The starting design is a 116-residue nanobody directed at a DUF2190 family protein from Piscirickettsia.

Target sequence: MILIPNGYLIPALPQPSPNLFGIAAADLSGSQNAAVSITKDGFTVTAAGKACDGILQNTPKKSEDCEIICSGAVKATAAGAITAGDYVKVASNGQLIQAAAGDTATGAALETAKAAGDLIGIHLIPNGYLILAAPSK

Starting design: EVKLVESGGGLVQPGGSLRLSCAASGSISILNYMGWYRQTPGKQRDLVADILKNGLAIYGDSVKGRFTISRDNTKNTVYLQMNSLKPEDTAVYYCYGADSGAREYWGQGTQVTVSS

Backbone model:
């Protein structure tokens, strides 16, 4: 719980932005800033096109503790070019790529990625949501 | 500084409709991303709907088919048309937005109450 002078409940976002905690189900030392999902054995890299539970912040080996951000703005690794303001989906290796209508969104890009490997800010949308074209009114 | 100002909340009977609006005041540029979240007491905040500048949108499963999000980019304003309202839709609805500098903005929230 962050005290009021530290910003808790001053914004209109009363939901906390907690880290998820748990162990790595596999060697994730190469998966920093990648999308991860919880399994019965711990966290693993999120499969392409699937919803994630959050973005891995550290470099755990198998059975080590994970630090995962599960809501709000977070830096994530791009799998290729992404335009700021577009939805993103999980690509290979838990990296994010530009999404389109019909894809499952895992977030929205806050920054442009020019190439694979770029570290960009995203607004994280866990649980995955189908992207639709907006109807007229 | 950018501020999000919600309006349109209120009390409505089940089966009724409301239209929420959220304008971004003080913004020099169009926000890349705008949307609505809602929260009921004792529960976590849920995504209701989000929409991009290009009109692509997502909806929470419980509102899909009943709610419609739209935006007017010339006014930096997002709208939520809520039809076929149910008591379960009772919540504080928060406007959300983000700009190209990775800055996030939240509104103060507006109460929607659906009561028979």

All structures and outcomes here are computed predictions, plausible but unverified by experiment. Numbering is sequential along each chain rather than by antibody convention, and residues belong to the binder unless marked as the target's.

CDR2 lies across target Y87, which L52, L56 and I58 all touch, while G55 and A57 make main-chain hydrogen bonds with target A134 and L132. In CDR1, N32 and Y33 rest on target G85 and A108. Framework Y37 joins Y96 and E104 of CDR3 in hydrogen bonding to target H123, and A102 meets target L110. Each mutant is built on the best design so far, called the working design.

## Mutant 1: N32Q/L52H

With N32Q/L52H in place, the binder is predicted to bind more loosely. N32 touches target G85, and L52 covers target G85 to Y87. A longer amide and a polar ring may fit poorly there, but the mutant has no reliable pose to check.

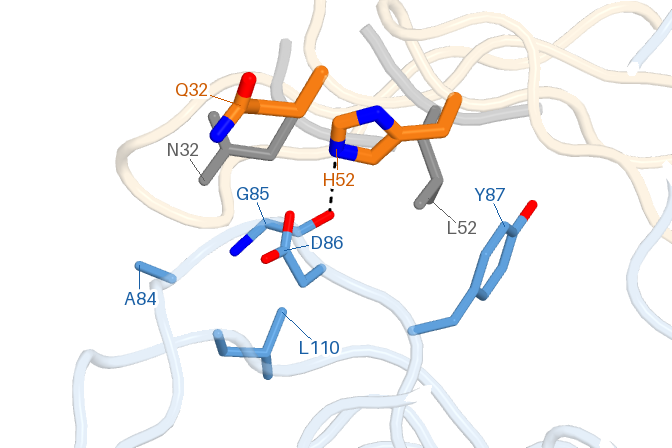
N32Q/L52H near target G85, D86 and Y87, with old side chains gray, new ones orange and target residues blue. In every panel, a dashed line is a polar contact in that particular model; a bond that most other predictions lack is treated as absent in the text.

## Mutant 2: D50I/A102L

Versus the working design, D50I/A102L is predicted to bind worse. D50 hydrogen bonds through its backbone to target Y87, and A102 touches target L110. Both become more hydrophobic, but their new contacts are uncertain.

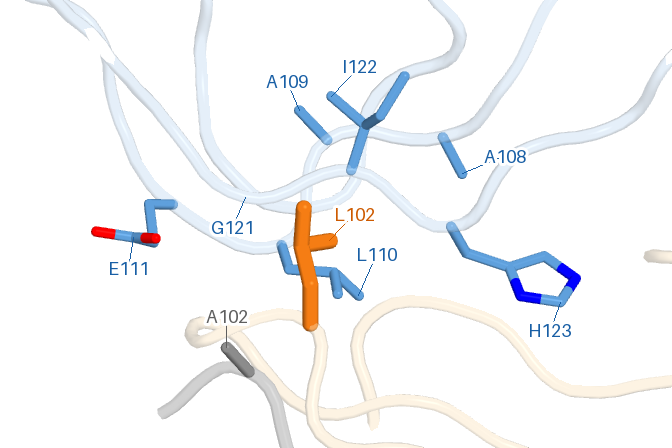
A102L, overlaid on the earlier pose, near target L110 and E111.

## Mutant 3: D50I/D99Y

For D50I/D99Y, the computed effect on binding is unfavorable. D99 in CDR3 only grazes target L110, and the mutant cannot be placed reliably. The recurrence of D50I suggests that aspartate matters beside target Y87, although that edit is not isolated.

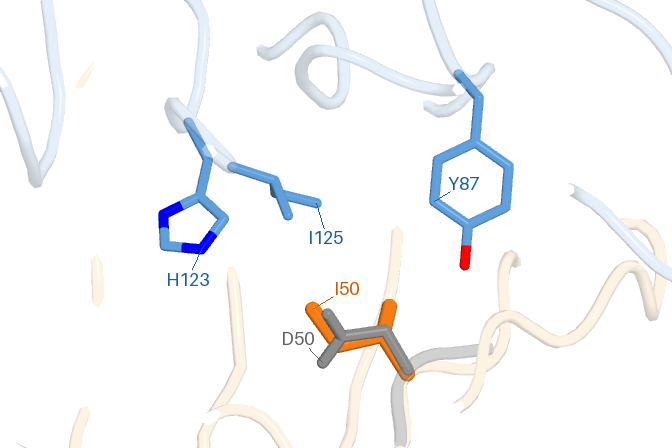
D50I, overlaid on the earlier pose, near target Y87, H123 and I125.

## Mutant 4: Y33F/I58R

Once Y33F/I58R is introduced, modelled binding is looser. Y33, on target A108, loses its hydroxyl, and a charge replaces I58 among target Y87, I125, Y129 and I131. Burying arginine there is probably costly, though no dependable pose confirms it.

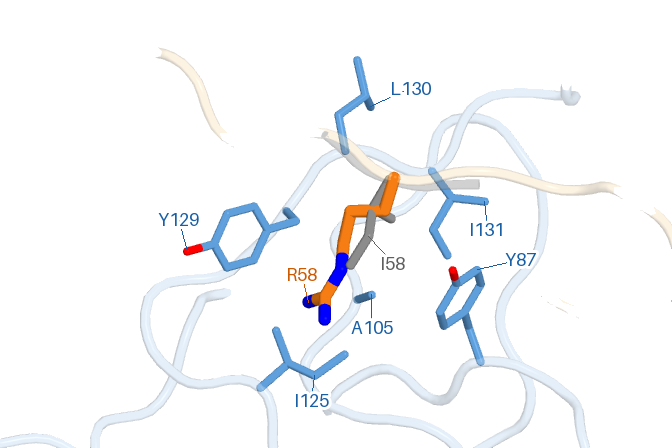
I58R, overlaid on the earlier pose, among target Y87, I125, Y129 and I131.

## Mutant 5: A57T/A102V

Versus the working design, A57T/A102V is predicted to bind far better, and both edits carry forward. T57 keeps the main-chain bond to target L132, while V102 reaches target E111 as well as L110. E104 now packs against target H123, although Y96 loses its hydrogen bond there and T68 leaves target P135. Valine may fill more surface and threonine may favor an extended backbone, but their shares are unresolved.

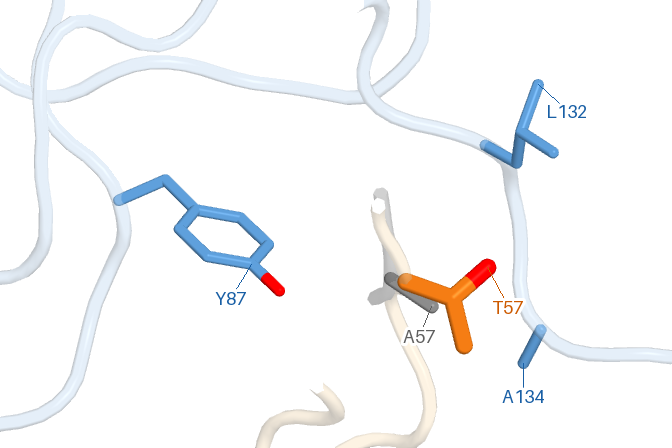
A57T beside target L132 and A134.

## Mutant 6: T57F/I58W

The predicted effect of T57F/I58W is strongly unfavorable. Large aromatics replace the threonine paired with target L132 and the isoleucine nestled against target Y87 and Y129. Crowding is plausible, but the mutant's placement is uncertain.

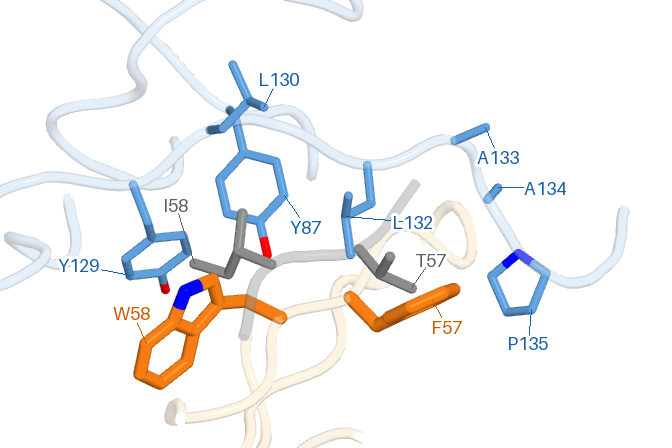
T57F/I58W near target Y87, Y129 and L132.

## Mutant 7: L52A

With L52A in place, the binder is predicted to bind more tightly, and the edit is kept. Leucine touches target D86 and Y87; alanine retains only the latter, but the backbones of A52 and I51 both gain hydrogen bonds to it. K53 also gains a main-chain bond to target G85. The smaller side chain apparently lets CDR2 settle closer, outweighing lost packing of V102 on target E111 and E104 on target H123.

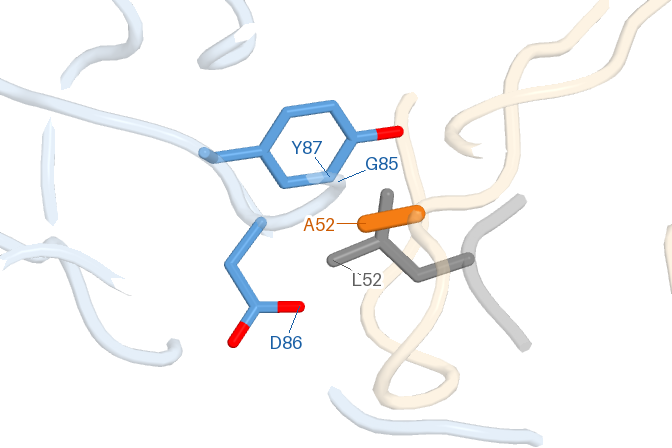
L52A against target G85, D86 and Y87.

## Mutant 8: Y33I/L56K

Against the working design, Y33I/L56K is computed to bind better, and both edits are kept. I33 gives up target L110 and a hydrogen bond to target H123, but packs against target Y87, A108 and H123. Like the leucine, K56 lies along target Y87 and I131, and it adds a salt bridge to target D86 and a hydrogen bond to the backbone of target A99. Lysine's nonpolar stem and charged tip seem suited to this mixed surface.

The pose also shifts: Y37 and Y96 regain hydrogen bonds to target H123, while N54 and T57 lose contacts with target D86 and A133, respectively. Neither edit can be credited alone.

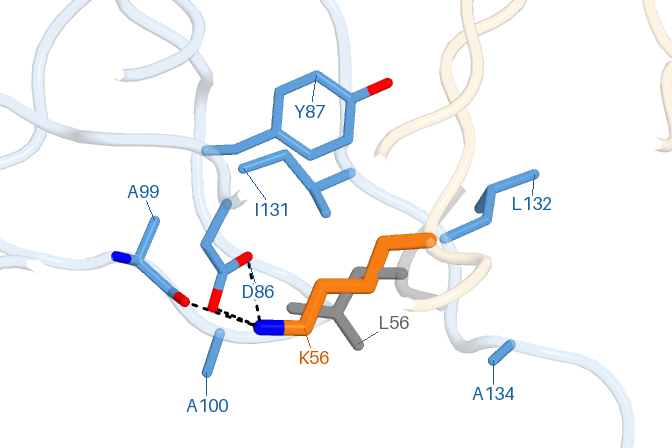
L56K near target D86, Y87, A99 and I131.

## Mutant 9: I51P/I58L

For I51P/I58L, the prediction is strongly unfavorable, and no trustworthy pose emerges. Proline could distort the I51 backbone that bonds to target Y87, while leucine's different branching may fit the hydrophobic patch around I58 less well.

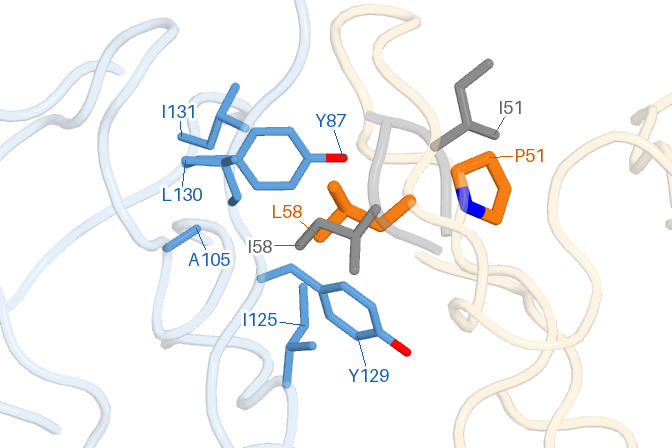
I51P/I58L near target Y87, I125, Y129 and I131.

## Mutant 10: V102E

Once V102E is made, the binder is expected to bind more loosely. Valine touches target L110, E111 and G121. Glutamate gains a salt bridge to target K75 but sits near the negatively charged target E111, and repulsion plus the cost of shedding water may outweigh the gain.

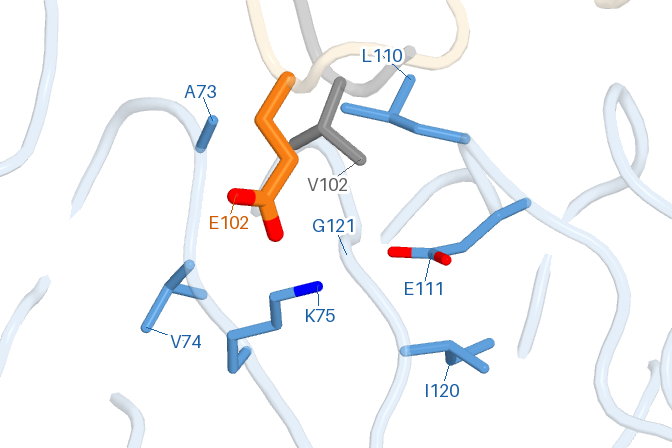
V102E near target K75, L110 and E111.

## Mutant 11: A52M

Versus the working design, A52M is predicted to bind far worse. Methionine spreads over target G85, D86, Y87 and A108 but loses alanine's backbone hydrogen bond to target Y87. I33 also leaves that tyrosine, and N32 leaves target A84 and L110. As with leucine, bulk here appears to hold neighboring residues off the surface.

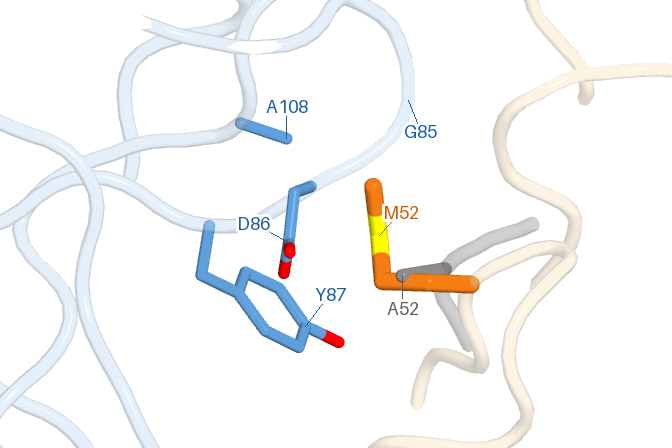
A52M against target G85, D86, Y87 and A108.

## Mutant 12: N54S/K56N

The computed effect of N54S/K56N is about neutral, and the working design stands. S54 keeps a hydrogen bond to target D86 and adds a main-chain bond to target G85. N56 trades the salt bridge and the bond to target A99 for hydrogen bonds to target D86 and the backbone of target A134. These exchanges may roughly cancel.

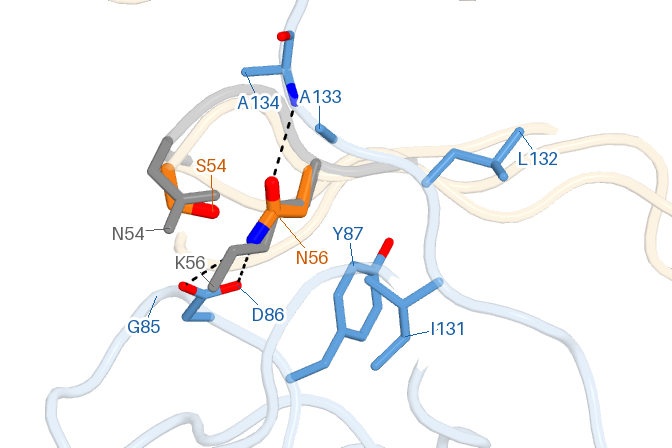
N54S/K56N near target G85, D86 and A134.

## Mutant 13: T57V

With T57V in place, predicted binding is much as before, and the edit is not kept. Valine preserves the main-chain bond to target L132 and adds packing there, which suggests that threonine's hydroxyl is dispensable.

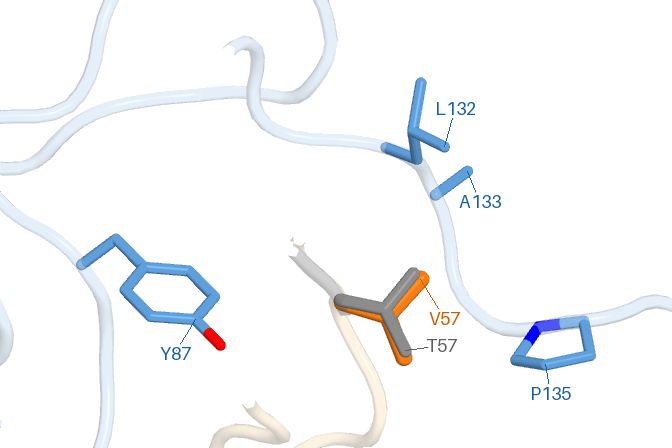
T57V beside target L132 and A133.

## Mutant 14: K56V/Y96T

Compared with the working design, K56V/Y96T is predicted to bind far worse. V56 still touches target Y87 and I131 but lacks lysine's links to target D86 and A99. T96 loses tyrosine's packing and hydrogen bond with target H123, and N32, I33 and A52 also lose contacts. Either edit could account for the drop.

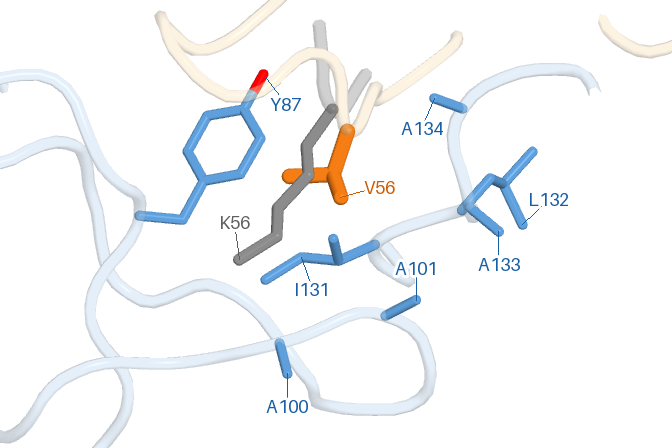
K56V near target Y87 and I131.

## Mutant 15: I28D/K53S

For I28D/K53S, the modelled effect is strongly unfavorable. I28 in CDR1 has no lasting target contact, and K53 rests on target G85 with a main-chain bond that serine could also make. The mutant's pose is uncertain, and the contacts do not explain the loss.

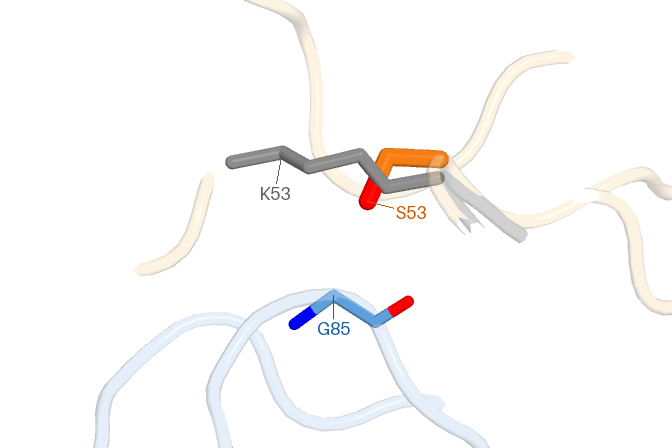
K53S, overlaid on the earlier pose, beside target G85.

## Mutant 16: Y59T/V102F

Once Y59T/V102F is introduced, predicted binding is looser. Y59 rests on target L132, which threonine only brushes. F102 exchanges target L110 and E111 for target A73, V74 and K75, and Y37 loses its bond to target H123. Lost packing at either site may contribute.

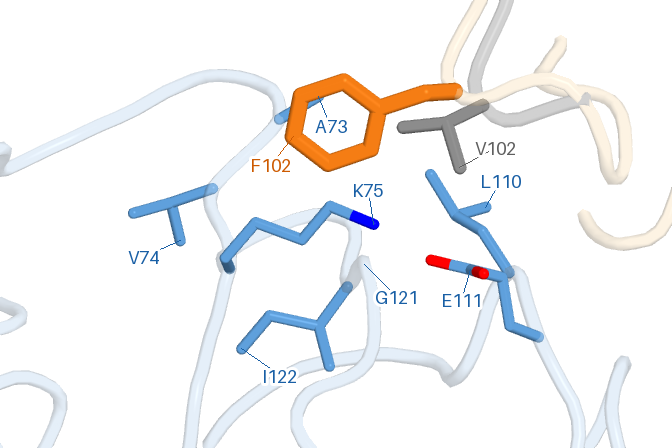
V102F near target A73, V74, K75 and L110.

## The resulting design

The best design carries Y33I/L52A/L56K/A57T/A102V. Its interface is modelled with confidence, and it is predicted to bind far better than the start.

Final sequence: EVKLVESGGGLVQPGGSLRLSCAASGSISILNIMGWYRQTPGKQRDLVADIAKNGKTIYGDSVKGRFTISRDNTKNTVYLQMNSLKPEDTAVYYCYGADSGVREYWGQGTQVTVSS

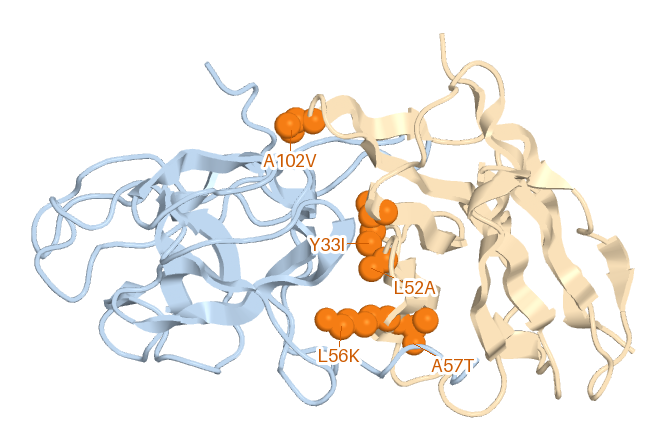
The final complex, with the target pale blue, the binder pale orange and side chains that differ from the start as orange spheres.

## What the target favors

The predictions favor a CDR2 that lies close against target G85 to Y87, with a small residue at binder position 52 allowing backbone hydrogen bonds. Isoleucine at 58 suits the patch formed by target Y87, I125, Y129 and I131. Position 56 favors a side chain that both packs and bonds to target D86, such as lysine, or asparagine alongside S54. Threonine and valine serve about equally at 57, whose backbone pairs with target L132.

Around target H123, the favored design uses I33 for packing and Y37, Y96 and E104 for hydrogen bonds, while a compact valine at 102 covers target L110. The clearest things to avoid are bulk at 52 and negative charge at 102. On the weaker evidence of paired edits, the predictions also favor retaining I28, D50, I51, K53, I58, Y59 and Y96, and keeping large aromatics out of positions 57 and 102.